The surface covered by this binder is a largely helical face of the protein GrpE from Candidatus Levybacteria, where leucine, isoleucine and methionine side chains form a long nonpolar strip bordered by polar and charged groups. The binder is a 69-residue miniprotein that lays two helices along that strip.

Target sequence: MKKNDKKIEKQETELENQLKRALADYQNLEKRIAQEKSSWIKTSNKDLILRLLPGIDSLLLAEKHTHDAGVKISIDQMLTILKNEGVEKIDTIDRNFDPHLMEAVSTKPGEEGKVVEEVKAGYTLAGSALRPAQVIVGRKD

Starting binder: SAIGDVEDFLDFIHDVIEEAHALLDYVEDGMEDIDEDDRRIAVRSIRRLIRLLRRLRRIGRAILRRLRQ

The binder's first helix runs from Ala62 of the target, past Gly55 and Arg51, to Trp40. The second returns over the target's Ile41, Ile49, Met78 and Val71. All structures and effects described here come from a predictive model, and binding has not been measured. Each variant is compared with the reference, the best design up to that point, which at first is the starting binder.

Phenylalanine in place of the binder's Ile59 is predicted to weaken binding. The isoleucine, in the second helix, rests against Ser74, Gln77 and Met78 of the target. With phenylalanine the model finds no reliable placement for the binder, so the new contacts are unknown. A rigid ring may fit poorly where a compact aliphatic group lies against the target helix.

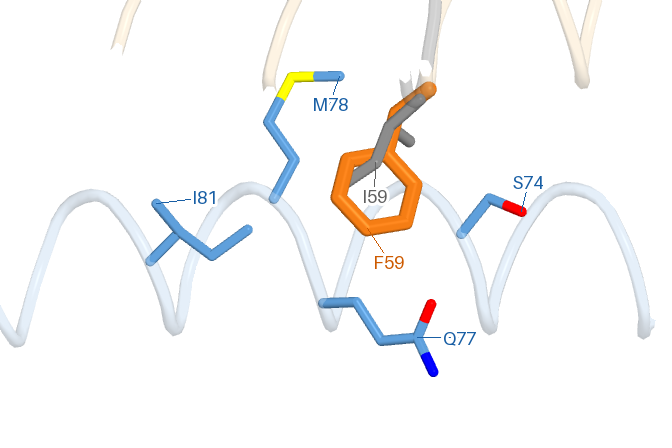
Phenylalanine (orange) in place of the binder's Ile59 (gray), with the target's Ser74, Gln77, Met78 and Ile81 in blue. Throughout, dashed lines are the polar contacts of just the one model drawn; some don't hold up in repeat predictions, and the text doesn't count them.

Tyrosine in place of Asp5, in the binder's first helix, is favored by the calculation. Aspartate touches the target's Ser58, Leu61 and Ala62; tyrosine keeps these neighbors and reaches His65 as well. Nearby, the binder's Leu67 comes into contact with the target's Thr66. An aromatic ring probably covers this partly nonpolar patch better than a short carboxylate, which is costly to strip of water. This variant becomes the reference.

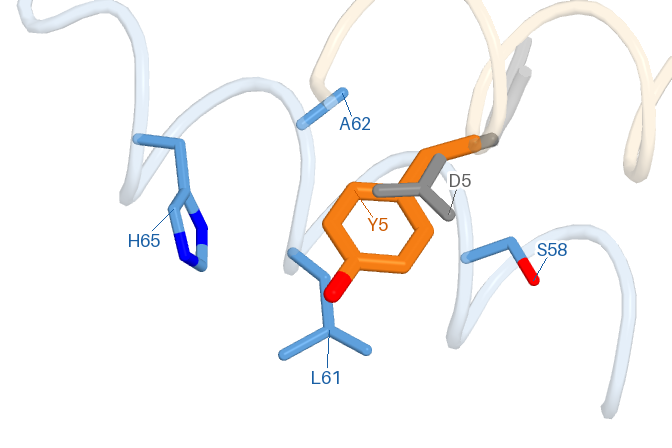
Tyrosine in place of the binder's Asp5, beside Ser58, Leu61, Ala62 and His65 of the target.

With phenylalanine in place of the binder's Val16, predicted binding is greatly reduced. Valine sits midway along the first helix against the target's Leu48, Arg51 and Leu52, and the variant has no dependable bound arrangement. The likely difficulty is a lack of room for the ring.

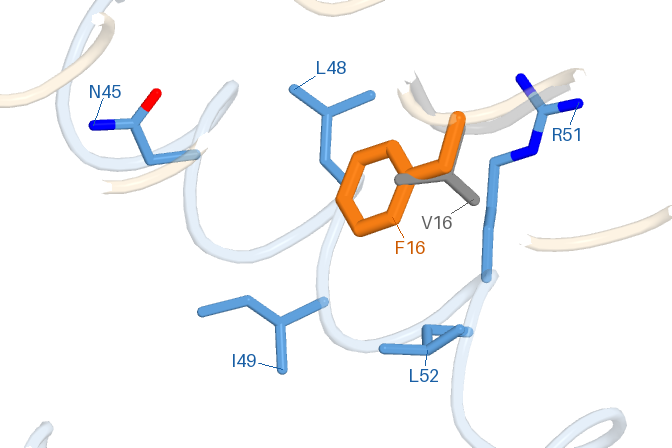
Phenylalanine in place of the binder's Val16, overlaid on the reference pose, with the target's Asn45, Leu48, Ile49, Arg51 and Leu52.

Isoleucine in place of Val16 gives a poorer predicted binder. It meets the same target residues as valine, while the distant contact between the binder's Leu67 and the target's Thr66 disappears. The local contacts do not explain the decline, though both replacements at this position are consistent with a space that valine already fills.

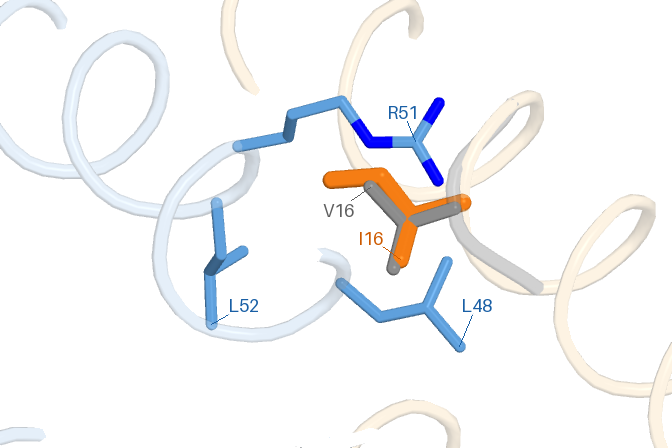
Isoleucine in place of the binder's Val16, against Leu48, Arg51 and Leu52 of the target.

Arginine in place of the binder's Tyr5 is strongly disfavored by the calculation. Tyrosine lies over the target's Ser58, Leu61, Ala62 and His65, whereas the arginine variant cannot be positioned with confidence. Length alone is evidently not enough. Since aspartate and arginine both fall short of tyrosine, the patch appears to prefer a neutral ring to a charge of either sign. Tyrosine stays.

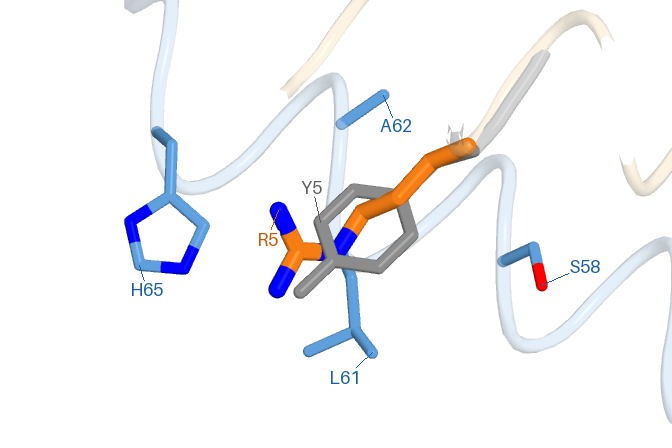
Arginine in place of the binder's Tyr5, near the target's Ser58, Leu61, Ala62 and His65.

Phenylalanine in place of Leu49, in the binder's second helix, leaves predicted binding essentially unchanged. The ring retains leucine's contacts with the target's Leu48 and Ile49 but gives up Asn45. The binder's Leu23, Val27 and Met31 also lose touch with the target's Ser44, Ile41 and Lys37, respectively. The site seems to accommodate the ring through a small adjustment that brings no net benefit, and the reference keeps leucine.

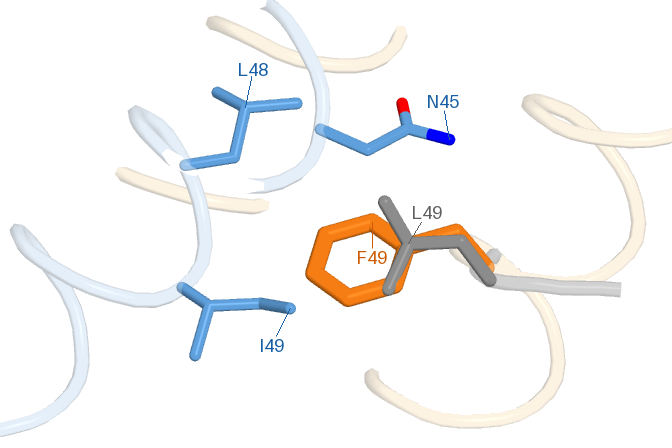
Phenylalanine in place of the binder's Leu49, with Asn45, Leu48 and Ile49 of the target.

Valine in place of the binder's Phe9 is predicted to weaken binding sharply. From the first helix, phenylalanine spans the target's Gly55, Ile56, Leu59 and Met78; with valine, no credible complex emerges. Glycine has no side chain and leaves a hollow on a helix surface, which a ring can occupy and valine is probably too short to fill.

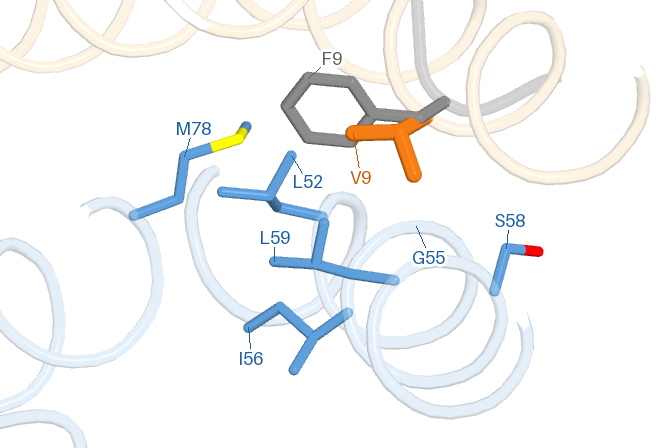
Valine in place of the binder's Phe9, among the target's Leu52, Gly55, Ile56, Ser58, Leu59 and Met78.

Serine in place of Ala2, at the start of the binder's first helix, makes a much better predicted binder. Both residues rest on the target's Ala62. Far away, the binder's Asp38 gains a hydrogen bond to the target's Ser38, while the binder's Leu67 parts from the target's Thr66. Serine adds a hydroxyl with little extra bulk and is well suited to the beginning of a helix, but the contacts do not readily explain so large an effect. The design with Ser2 and Tyr5 is the new reference.

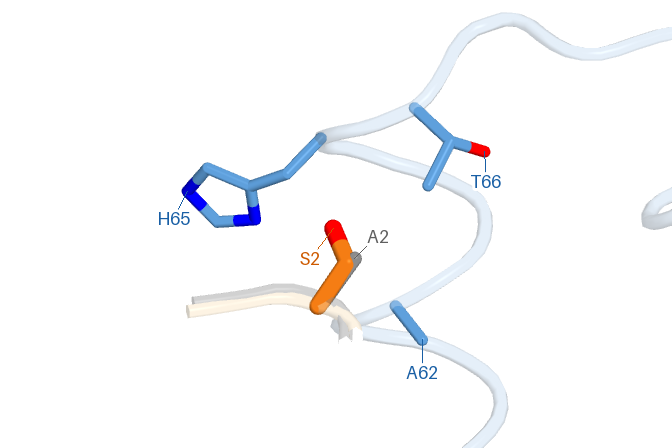
Serine in place of the binder's Ala2, near Ala62, His65 and Thr66 of the target.

Valine in place of Phe9, now made in the binder carrying Ser2, is again heavily disfavored by the calculation. The ring's packing against the target's Gly55, Ile56, Leu59 and Met78 gives way to an uncertain placement of the whole binder. The gain at the helix tip does not compensate for the loss of this apparent anchor.

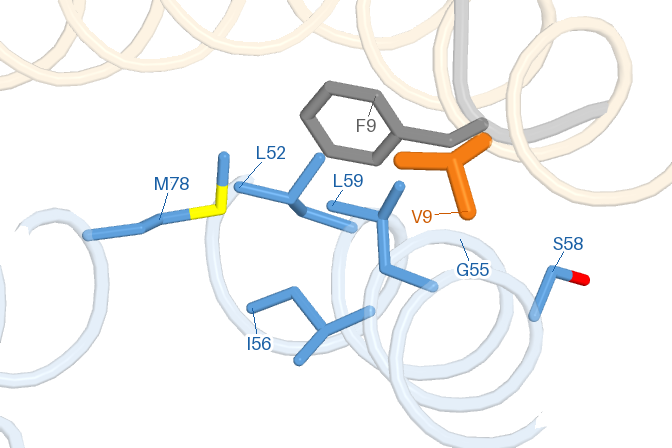
Valine in place of the binder's Phe9, superimposed on the reference pose, with the target's Leu52, Gly55, Ile56, Ser58, Leu59 and Met78.

When isoleucine is put in place of Val16 in this reference, predicted binding is markedly reduced. The side chain still touches the target's Leu48, Arg51 and Leu52, and no contact changes elsewhere. Crowding by the extra carbon is plausible, although the contacts themselves do not show it.

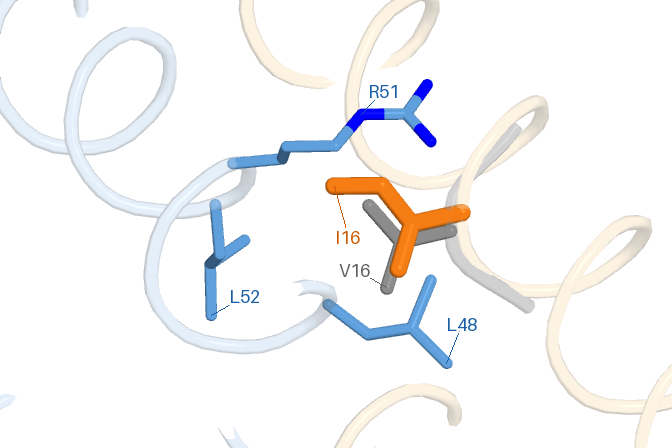
Isoleucine in place of Val16 in the Ser2 binder, beside the target's Leu48, Arg51 and Leu52.

Threonine in place of the binder's Phe9 yields a far poorer predicted binder, and the model cannot settle on how it sits. Threonine is about the size of valine and would bring a hydroxyl to the nonpolar site around the target's Ile56, Leu59 and Met78. The similar outcome for both small residues points to the missing ring as the main cause.

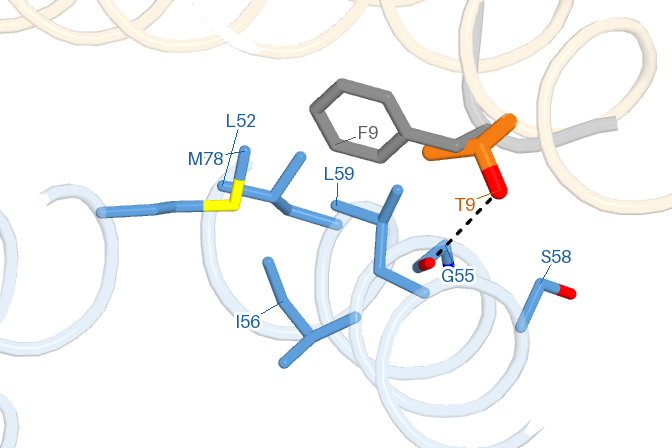
Threonine in place of the binder's Phe9, with Leu52, Gly55, Ile56, Ser58, Leu59 and Met78 of the target.

Valine in place of Ala20, in the binder's first helix, is predicted to weaken binding considerably. Alanine only grazes the target's Leu48, and valine makes full contact with it. Further along, however, the binder's Leu23 separates from the target's Trp40 and Ser44, and the binder's Val27 from the target's Ile41. The added bulk seems to act as a wedge, gaining local contact while lifting the end of the helix.

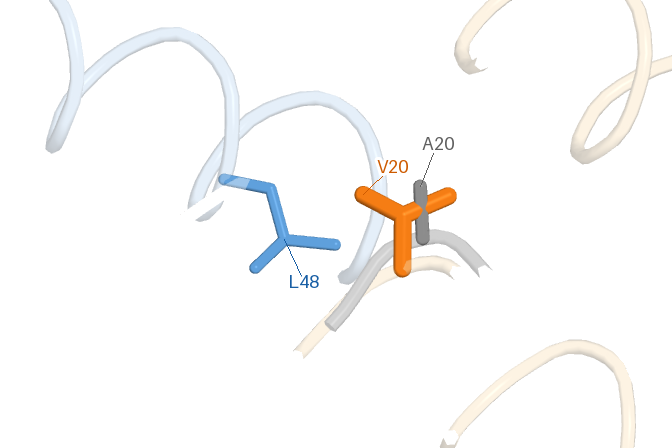
Valine in place of the binder's Ala20, next to the target's Leu48.

With proline in place of the binder's Ile59, predicted binding is severely reduced. Isoleucine's contacts with the target's Ser74, Gln77 and Met78 have no trustworthy counterpart, because the bound position is unresolved. Proline lacks a backbone amide hydrogen and tends to kink a helix. Together with the phenylalanine result, this suggests that the site needs an aliphatic side chain on a regular helix.

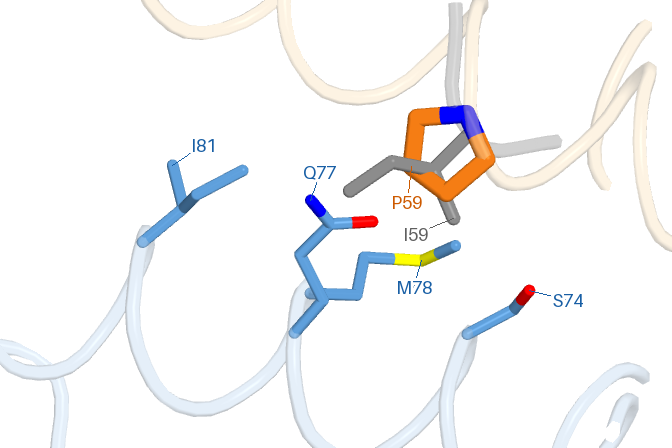
Proline in place of the binder's Ile59, facing Ser74, Gln77, Met78 and Ile81 of the target.

Asparagine in place of Phe12, in the binder's first helix, is strongly favored by the calculation. Phenylalanine lies on the target's Pro54 and Gly55. Asparagine gives up the proline, stays against the glycine and forms a hydrogen bond to the backbone of the target's Arg51. The target's Leu52 meanwhile exchanges a contact with the binder's Val16 for one with the binder's Leu53. Proline cannot donate the usual helical hydrogen bond, so backbone carbonyls in the preceding turn are often left available, and a small amide may exploit this where a ring cannot. Asn12 joins Ser2 and Tyr5 in the reference.

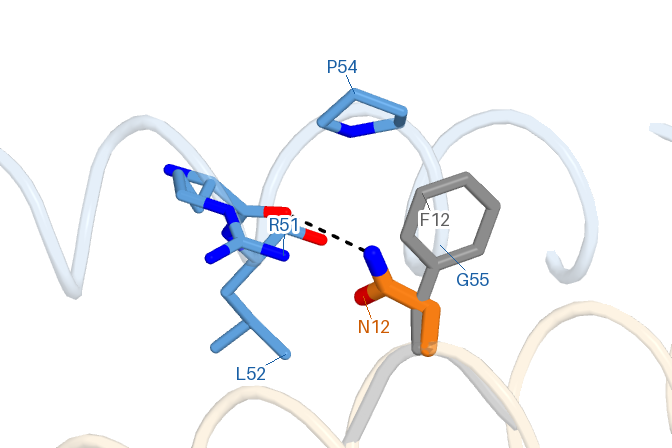
Asparagine in place of the binder's Phe12, with the target's Arg51, Leu52, Pro54 and Gly55.

Alanine in place of Leu56, in the binder's second helix, is disfavored by the calculation. Leucine nestles among the target's Met78, Ile81 and Leu82. In the variant the binder adopts a different pose, with alanine touching the target's Leu52 instead. A methyl group presumably cannot fill the nonpolar site that helps hold this helix in register.

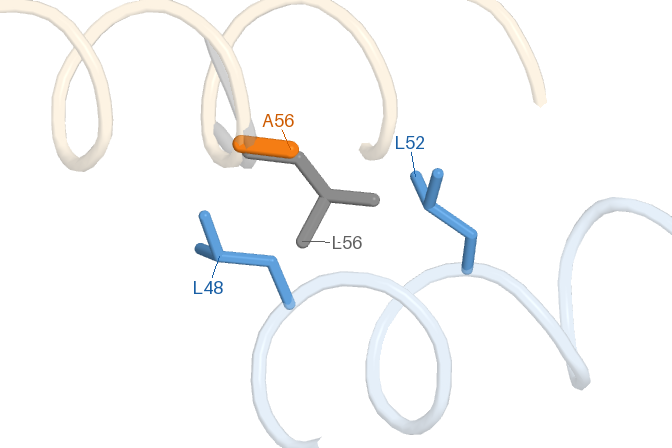
Alanine in place of the binder's Leu56, with the reference binder overlaid on the new pose, near the target's Leu48 and Leu52.

Isoleucine in place of Val16, in the binder carrying Asn12, is predicted to weaken binding. Valine here touches the target's Leu48 and Arg51, and isoleucine adds Leu52. Restoring that contact does not help, which again suggests that the position has no room to spare. Valine is retained.

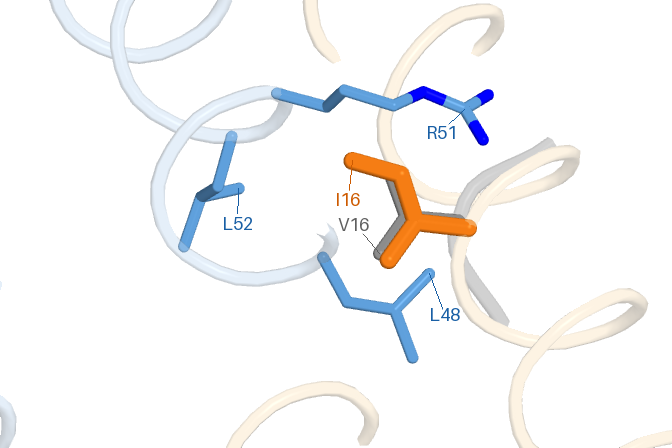
Isoleucine in place of Val16 in the Asn12 binder, against the target's Leu48, Arg51 and Leu52.

The best design overall carries Ser2, Tyr5 and Asn12. It is a far better predicted binder than the starting design, and its interface is modelled with confidence. In this complex the binder's Ser2 also forms a hydrogen bond to the backbone of the target's Ala62, while Tyr5 covers the target's Ser58, Leu61 and Ala62 without reaching His65.

Final binder: SSIGYVEDFLDNIHDVIEEAHALLDYVEDGMEDIDEDDRRIAVRSIRRLIRLLRRLRRIGRAILRRLRQ

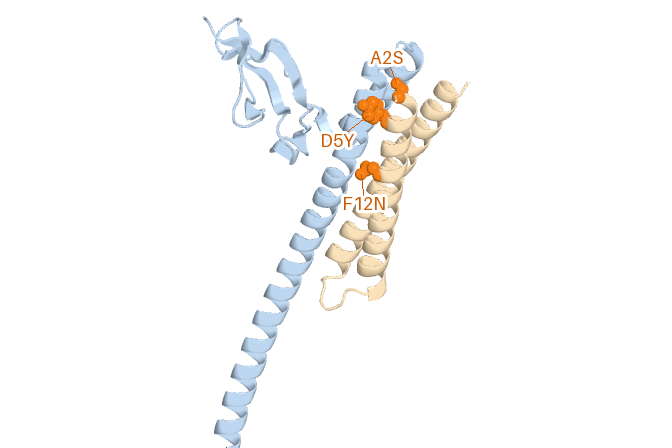
The final complex, with the target in pale blue, the binder in pale orange and the side chains that differ from the start as orange spheres.

On this face of GrpE, the predictions favor a nonpolar core closely matched in size. The binder's Phe9 supplies a large ring over the target's Gly55, Leu59 and Met78, while its Leu56 and Ile59 set aliphatic groups around the same methionine. Near the target's Leu48, the binder does best with valine at position 16 and alanine at 20, and accepts leucine or phenylalanine at 49. Along the margins, the predictions favor serine at binder position 2, tyrosine at 5, and asparagine at 12 to meet the target's backbone. Salt bridges from the binder's Glu19, Arg48 and Arg66 to the target's Arg51, Glu85 and Asp68 are present in both the starting and final models, but their contribution is untested. The changes to avoid in the binder are smaller residues at 9 or 56, added bulk at 16 or 20, a charge at 5, and phenylalanine or proline at 59.